Mutating a minibinder against a bacterial CinA C-terminal domain

A glutamate stood out on the target strand at the centre of this site, its charged side chain set between an isoleucine and a leucine in the sequence. The target was a bacterial CinA C-terminal domain-containing protein, and its partner was an 88-residue minibinder. All structures and binding outcomes here were computed, and none was measured in an assay.

Target sequence: MNSPIQKLSETIVKTLTLRRETISTAESITGGLIGGAITGIPGSSEVFLGGVISYSNQMKKDELGITAADIKKVGVVSEAIAVAMALAIKKRTKSTWAISSTGVAGPGSSDGVPAGTVWIGIAGPKIAQGIELSIAGKREIVRLGAVESALGAFERILTSSNSSKKK

Starting binder: GMEVEVRVIDLDEGSFLVFVRVEKRSPSGEEDSIFEFVYPVEYEDLGDSRMVSEIFRSLREKFRANGLRVPDDLREMLERAMEEERRR

Co-folded model of the target and the binder:
Amino acid sequence: MNSPIQKLSETIVKTLTLRRETISTAESITGGLIGGAITGIPGSSEVFLGGVISYSNQMKKDELGITAADIKKVGVVSEAIAVAMALAIKKRTKSTWAISSTGVAGPGSSDGVPAGTVWIGIAGPKIAQGIELSIAGKREIVRLGAVESALGAFERILTSSNSSKKK
Amino acid sequence: GMEVEVRVIDLDEGSFLVFVRVEKRSPSGEEDSIFEFVYPVEYEDLGDSRMVSEIFRSLREKFRANGLRVPDDLREMLERAMEEERRR
Repeated sequence: MNSPIQKLSETIVKTLTLRRETISTAESITGGLIGGAITGIPGSSEVFLGGVISYSNQMKKDELGITAADIKKVGVVSEAIAVAMALAIKKRTKSTWAISSTGVAGPGSSDGVPAGTVWIGIAGPKIAQGIELSIAGKREIVRLGAVESALGAFERILTSSNSSKKK
Repeated sequence: GMEVEVRVIDLDEGSFLVFVRVEKRSPSGEEDSIFEFVYPVEYEDLGDSRMVSEIFRSLREKFRANGLRVPDDLREMLERAMEEERRR
């Protein structure tokens, strides 16, 4: 893959390797594509611990502990659920960082949420943050845009979290 | 404060993604918000005033729906980023 996603993934793997940090993923809408982008980089086994593809609500409950009540209260495509997914996989894998994704790829809406609506969760040592995406286009573009946005946002957060001083 | 950035990503084969990223920082720093609005375009659309206007109209709607102030120079930022990519 000779794309912006590949370049972002290379930077992420290099930076995590230099910092001796690790990452895990909890993916719904992206179906494993975030983990796929990271694992496509030689040397990624040193930093990528793994993840879950929590594509169904039952998998979100069984693997990430996100209850049906939580999903019913706030909707599965929401900041709260995306952040909860990232925090859960980070805790489960004991990774330094985690990225999550949930959203509607289309065609058509889901439970009143328009296609192209995506939430990315990013969890780290001092941060748990949601990022809201609105991606125009067909299903493949929505999923690809979500991967690019997730990796780009993570790369920015990763870079800003290391101000050249160490604890 | 609110920061807005526009970037264009080459997907190869004459297709591109236009990303508009908004960072809105709360006074406390505890409720920072990050939004990203993404539009697929083709090479022929880069710098096309009709495409710029269509994306800008959609961005205004998305900004307002999310309680974001539309920057005075948002259309110019969008046009400049798309034209710069076209000239590469």

In the starting model, the binder's third strand paired with the target's backbone at Glu132, Ser134 and Ala136. Its first two strands lay against the helical target residues Leu144, Glu148, Ser149 and Arg156. In each round a script mutated the incumbent, the best design so far.

Round 1 changed binder Val38 to Ile. This third-strand valine made backbone hydrogen bonds with target Ser134 and Ala136 and rested against Ile135. With isoleucine in place, predicted affinity rose, and the variant became the incumbent. The contacts stayed the same, so they did not explain the gain, though the extra methyl group may have filled the space beside Ile135 better.

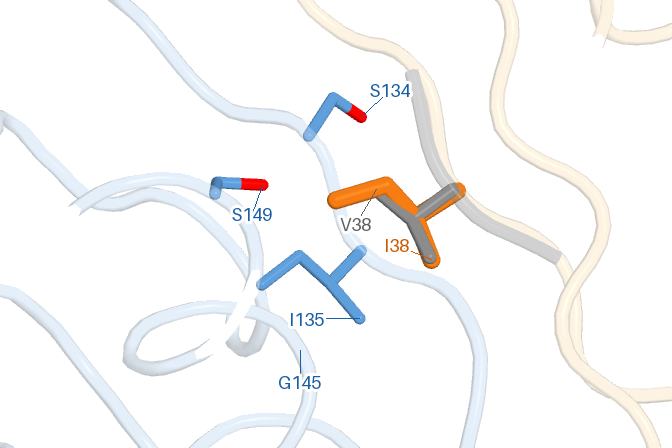
Binder Val38 to Ile near target Ser134, Ile135, Gly145 and Ser149, with the old side chain gray, the new one orange and target residues blue. The close-ups each come from a single predicted structure, whose polar contacts are dashed; the text goes by what most predictions agree on, which may be fewer bonds.

Round 2 changed Arg7 to Thr and Ile9 to Tyr on the binder's first strand. The arginine formed a salt bridge with target Glu148 while lying near the like-charged Arg156, and the isoleucine touched target Pro4. Bearing both mutations, the binder was predicted to bind less strongly. Thr7 had no lasting contact, while Tyr9 reached Pro4 and Glu148. Either the lost charge or the bulkier ring could have been responsible.

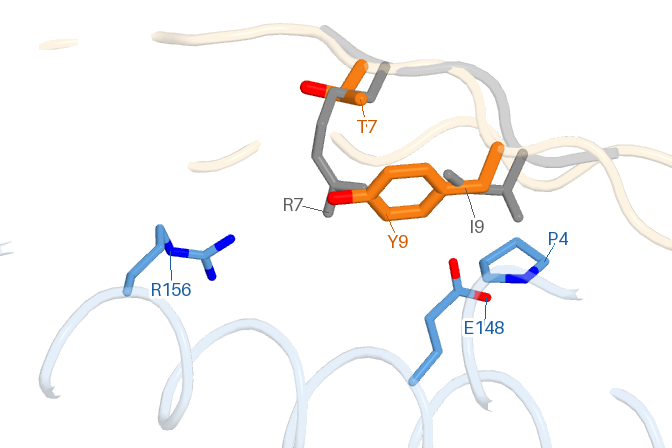
Binder Arg7 to Thr and Ile9 to Tyr, with target Pro4, Glu148 and Arg156.

Round 3 changed binder Arg7 to Glu, reversing the charge that paired with target Glu148. In this variant, the modelled hold on the target was far weaker. The binder could not be placed reliably, leaving no contacts to read. Repulsion between the new carboxylate and Glu148 was a plausible cause.

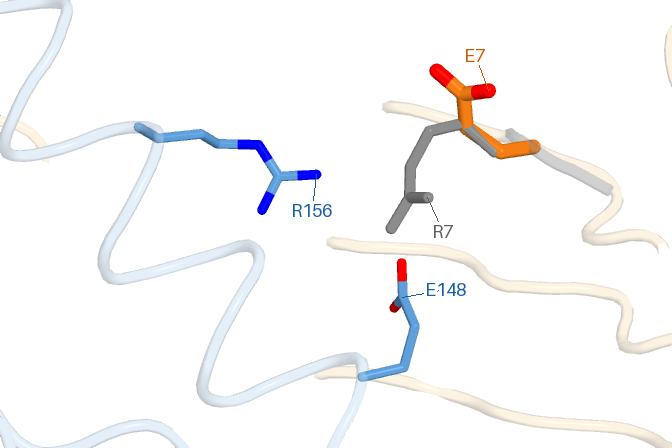
Binder Arg7 to Glu, with target Glu148 and Arg156.

Round 4 changed Phe35 to Lys and Phe37 to Thr on the binder's third strand, where the rings lay against target Glu132 and Ser134, respectively. The binder bearing this pair underperformed the incumbent in the predictions. Lys35 gained a salt bridge with Glu132, but Thr37 only grazed Ser134, and binder Tyr39 lost contact with target Ala136. The new charge pair apparently did not make up for the lost aromatic packing.

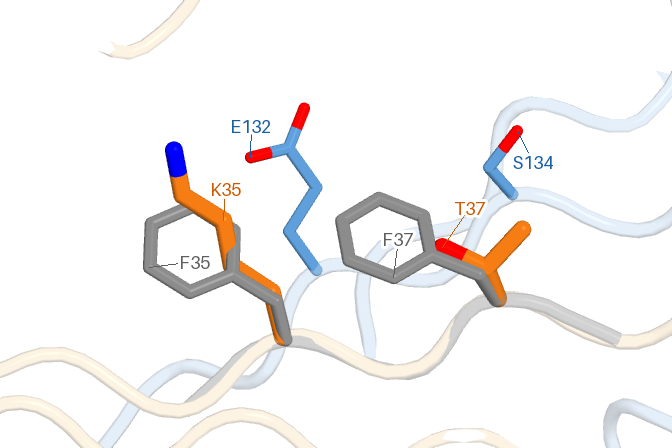
Binder Phe35 to Lys and Phe37 to Thr, with target Glu132 and Ser134.

Round 5 combined binder Glu36 to Gly with Phe37 to Thr. Glu36 paired with the backbone of target Glu132 and Ser134, touched Leu133 and hydrogen-bonded to Ser149, while the phenylalanine covered Ser134. When both mutations went in, computed affinity fell sharply, and no dependable complex emerged. Glycine may have loosened the strand as well as removing the bond to Ser149, but its share of the loss was not isolated.

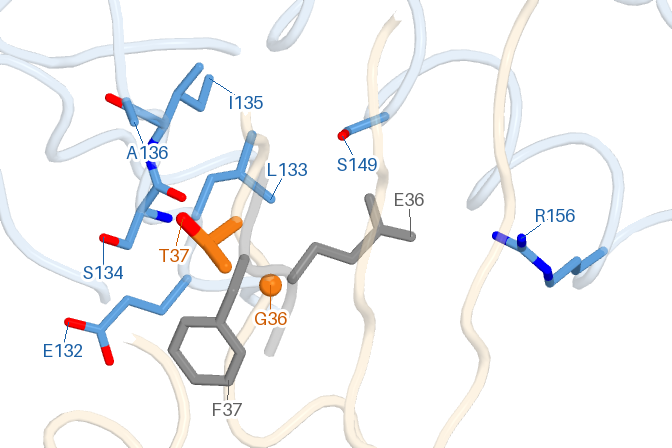
Binder Glu36 to Gly and Phe37 to Thr, with target Glu132, Leu133, Ser134 and Ser149.

Round 6 changed binder Ile38 to Trp, at the position that packed against target Ile135 and paired with Ser134 and Ala136. The predicted outcome for engagement of the target was a large loss. The binding arrangement became uncertain. A space that accepted valine and favored isoleucine was probably too tight for an indole ring.

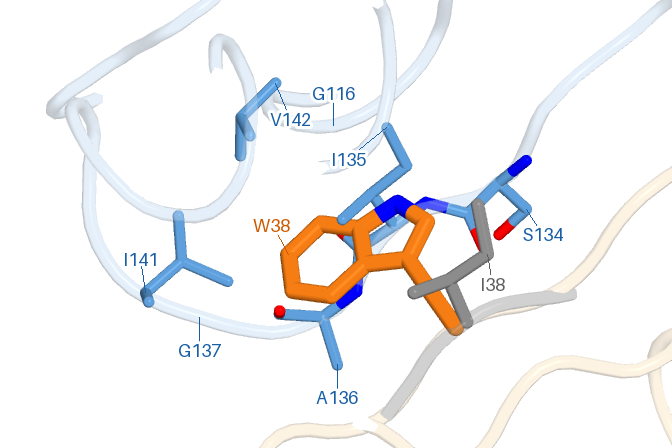
Binder Ile38 to Trp, with target Ser134, Ile135, Ala136, Ile141 and Val142.

Round 7 changed binder Phe35 to Tyr, adding a hydroxyl to the ring that lay on target Glu132. With tyrosine there, predicted affinity held about steady, and the incumbent stayed. Tyr35 rested on the same glutamate, suggesting that either ring could do the job.

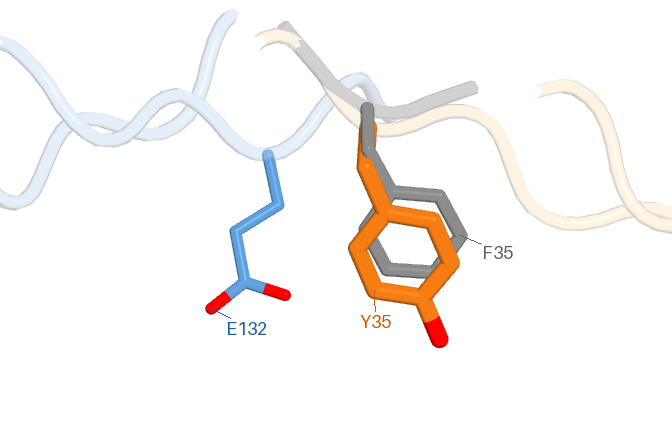
Binder Phe35 to Tyr, with target Glu132.

Round 8 changed Ser53 to Asp in the binder's first helix, where the serine had no persistent contact with the target. Bearing this mutation, the binder was predicted to bind with much the same strength, and it was not kept. The aspartate found no partner either, presumably lying too far from the interface to matter.

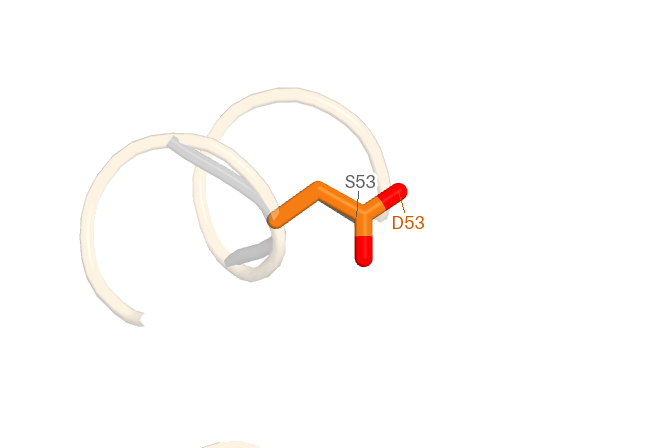
Binder Ser53 to Asp, with no target residue near enough to draw.

Round 9 changed binder Leu11 to Thr, at a first-strand position touching target Leu144. In this variant, the computed hold on the target was essentially unchanged, so the incumbent remained. Thr11 still met Leu144. Binder Leu17 now touched it too, and binder Ile9 reached target Glu148, while binder Glu36 lost its packing against target Leu133. These small adjustments may have balanced out.

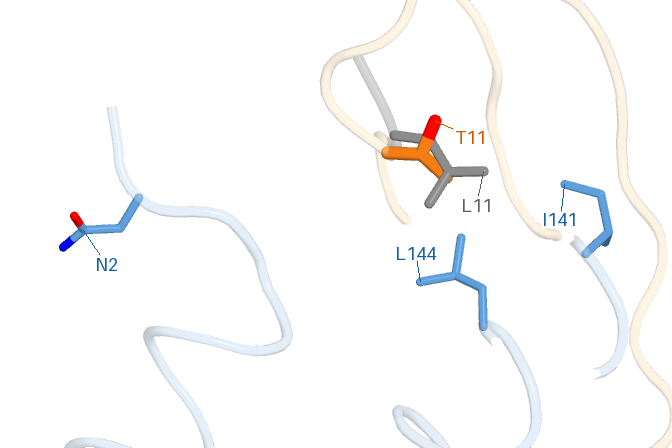
Binder Leu11 to Thr, with target Asn2, Ile141 and Leu144.

Round 10 changed binder Phe19 to Arg and Glu36 to Ile. Phe19, on the second strand, leaned on target Glu148, while Glu36 joined the strand pairing and contacted target Leu133 and Ser149. The binder bearing both fell far short of the incumbent in predicted binding. Its placement was too uncertain to assign contacts. Putting a charge in place of a packing ring and removing a hydrogen-bonding side chain could each have contributed.

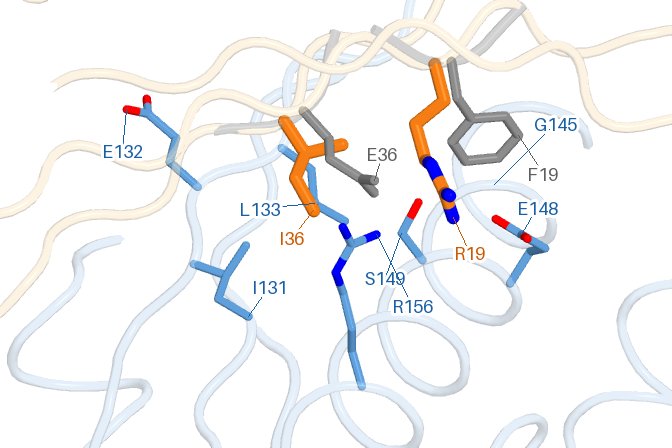
Binder Phe19 to Arg and Glu36 to Ile, with target Leu133, Glu148, Ser149 and Arg156.

Round 11 changed Glu5 to Tyr on the binder's first strand, where the glutamate only brushed target Arg156. When tyrosine went in, predicted affinity roughly held, and the mutation was set aside. Tyr5 made no stable contact. Elsewhere, binder Ile9 and Ser33 gained packing on target Glu148 and Ile131, respectively, and binder Leu11 gained a backbone hydrogen bond to target Asn2. Binder Phe19 came off Glu148, and Arg7 left both Glu148 and Arg156. The Arg7 salt bridge therefore seemed dispensable, at least when other contacts formed.

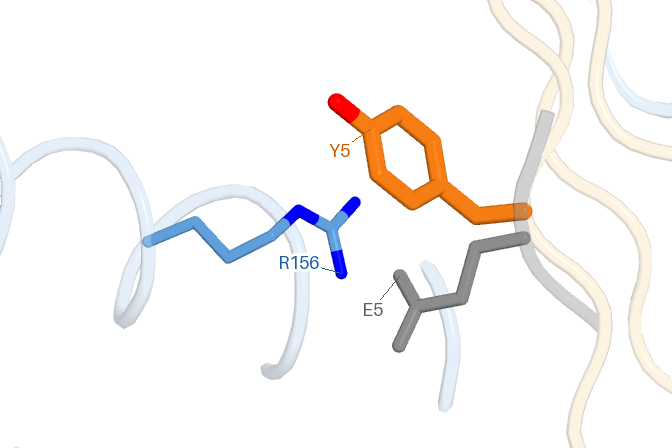
Binder Glu5 to Tyr, with target Arg156.

Round 12 changed binder Arg21 to Tyr and Ile34 to Asn. The second-strand arginine lay against target Arg156 despite their shared charge, and the isoleucine touched target Ile131 and paired with the backbone of Glu132. The computed outcome for engagement was a severe loss, with no trustworthy bound structure. Asparagine may have suited both the strand and nonpolar Ile131 poorly, although the tyrosine could not be ruled out.

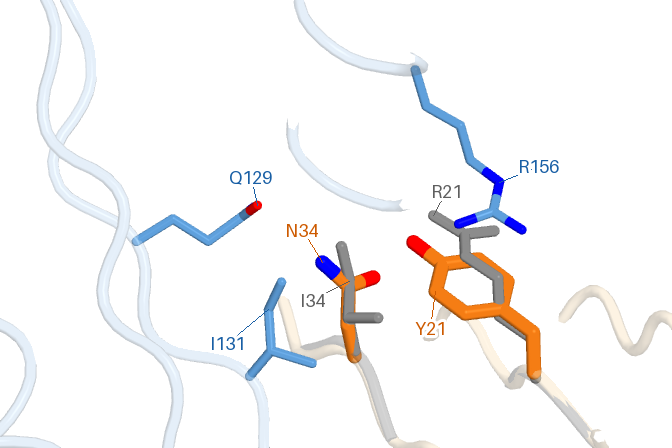
Binder Arg21 to Tyr and Ile34 to Asn, with target Gln129, Ile131 and Arg156.

Round 13 changed Leu17 to Ile on the binder's second strand, where leucine made only glancing contact with target Ile141 and Gly145. With this isomer in place, predicted affinity dropped steeply, and the binder had no well-defined position on the target. Such light contacts did not explain so large a loss. Branching nearer the backbone may have disturbed local packing.

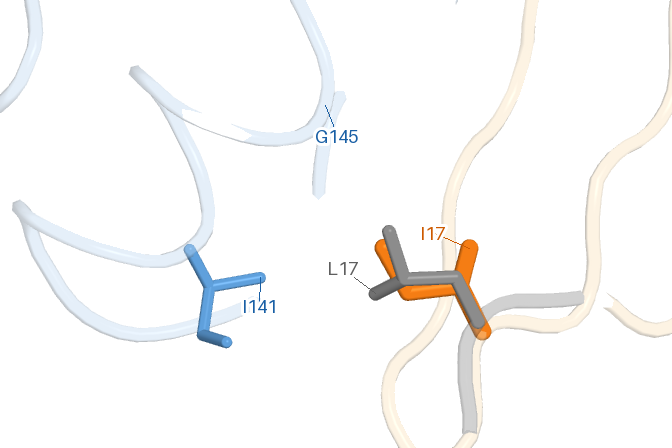
Binder Leu17 to Ile, with target Ile141 and Gly145.

Round 14 changed Asn66 to Arg in the binder's first helix, from which the asparagine scarcely reached target Glu132. Bearing arginine, the binder was predicted to bind more strongly and became the incumbent, now carrying Ile38 and Arg66. Arg66 formed a salt bridge with Glu132. Its length probably let it supply that charge from the helix while the strand kept the rings that round 4 had removed.

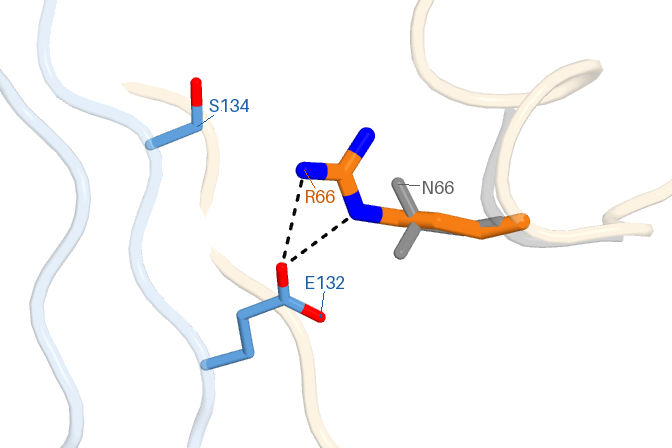
Binder Asn66 to Arg, with target Glu132 and Ser134.

Round 15 changed binder Glu36 to Met. In the incumbent, the glutamate hydrogen-bonded to target Ser149 and paired with the backbone of Glu132 and Ser134. In the methionine variant, the predicted hold was far weaker. Met36 kept the backbone bonds and packed against target Ile131, Leu133 and Ser149, but the hydrogen bond to Ser149 disappeared, as did the salt bridge from binder Arg7 to target Glu148. Added nonpolar contact seemed a poor substitute for the carboxylate.

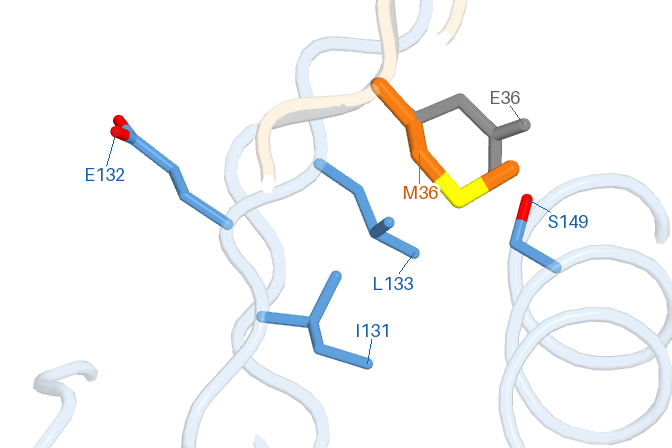
Binder Glu36 to Met, with target Ile131, Glu132, Leu133 and Ser149.

Round 16 changed Pro40 to Leu on the binder's third strand, where proline nestled against target Ala136 and Ile141. The binder bearing leucine greatly underperformed the incumbent in the predictions, and no credible bound arrangement was found. Proline's compact, rigid ring likely fitted beside the target loop in a way that the longer leucine could not.

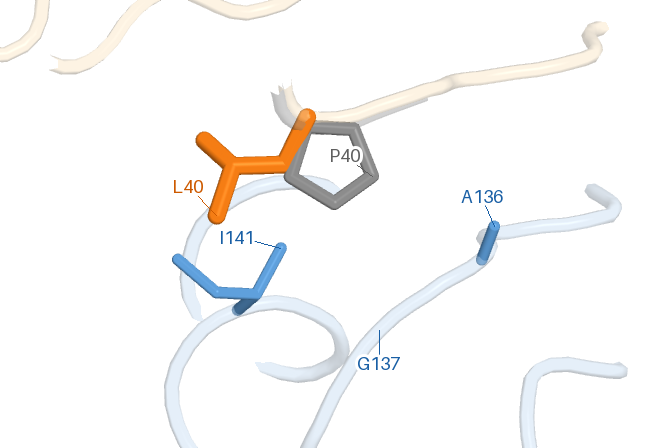
Binder Pro40 to Leu, with target Ala136, Gly137 and Ile141.

Round 17 changed binder Glu36 to Thr, again replacing the side chain that bonded to target Ser149. The outcome for modelled engagement was a large loss. Thr36 preserved the backbone pairing and touched target Leu133 but made no bond to Ser149, and binder Phe35 slipped off target Glu132. Although polar and well suited to strands, threonine was probably too short to stand in for glutamate.

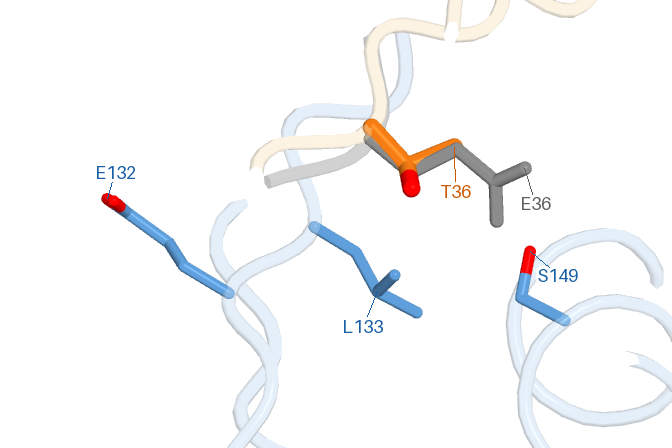
Binder Glu36 to Thr, with target Glu132, Leu133 and Ser149.

Round 18 changed Asp32 to Val and Phe35 to Tyr on the binder's third strand. The aspartate had no regular target partner, and the phenylalanine lay on target Glu132. When both went in, predicted affinity rose, and the variant became the incumbent. Val32 made a backbone hydrogen bond to target Gln129, while Tyr35 stayed on Glu132. The tyrosine alone had been neutral in round 7, which pointed to valine, perhaps through its preference for strands, though valine was never tried by itself.

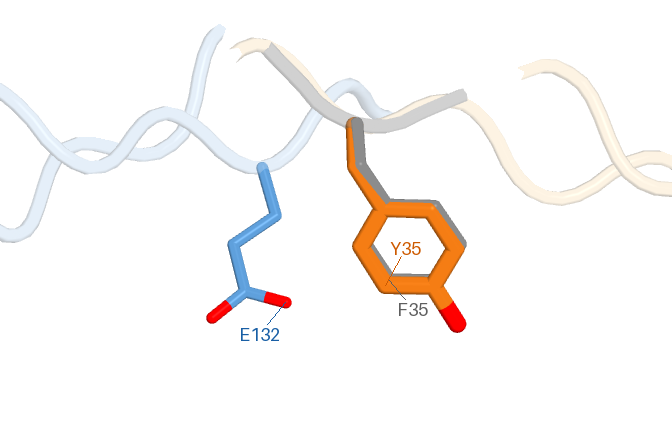
Binder Phe35 to Tyr, with target Glu132.

This incumbent was the best design overall, carrying Asp32 to Val, Phe35 to Tyr, Val38 to Ile and Asn66 to Arg. It ranked far above the start in predicted binding, and its interface was modelled with confidence.

Final binder: GMEVEVRVIDLDEGSFLVFVRVEKRSPSGEEVSIYEFIYPVEYEDLGDSRMVSEIFRSLREKFRARGLRVPDDLREMLERAMEEERRR

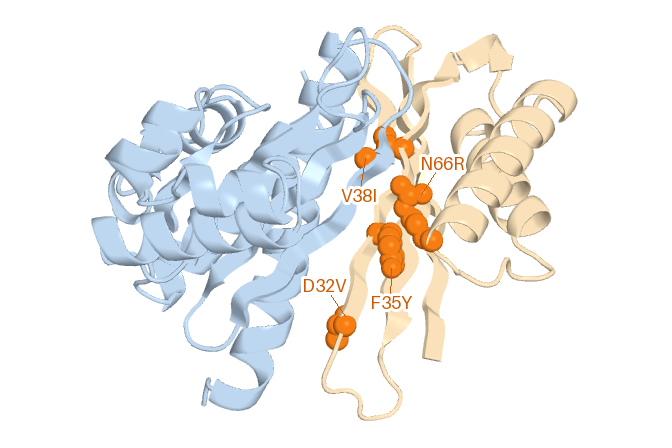
The whole final complex, with the target pale blue, the binder pale orange and side chains that differ from the start as orange spheres.

The predictions favored a binder strand running along the target from Gln129 to Ala136 and held by backbone hydrogen bonds. On that binder strand, they preferred Glu36 to reach target Ser149, a medium-sized nonpolar Ile38 against target Ile135, and a compact Pro40 beside target Ala136 and Ile141. Combined mutations gave less direct support to binder Val32, Ile34 and aromatic rings at 35 and 37, and to keeping Phe19 and Arg21 against the helical part of the site. A long, positive side chain at binder position 66 suited target Glu132, while positions 5, 11 and 53 tolerated the mutations tried. The binder changes most clearly disfavored in the predictions were a negative charge at 7, isoleucine for Leu17, a bulky ring at 38, leucine for Pro40 and every tested replacement of Glu36.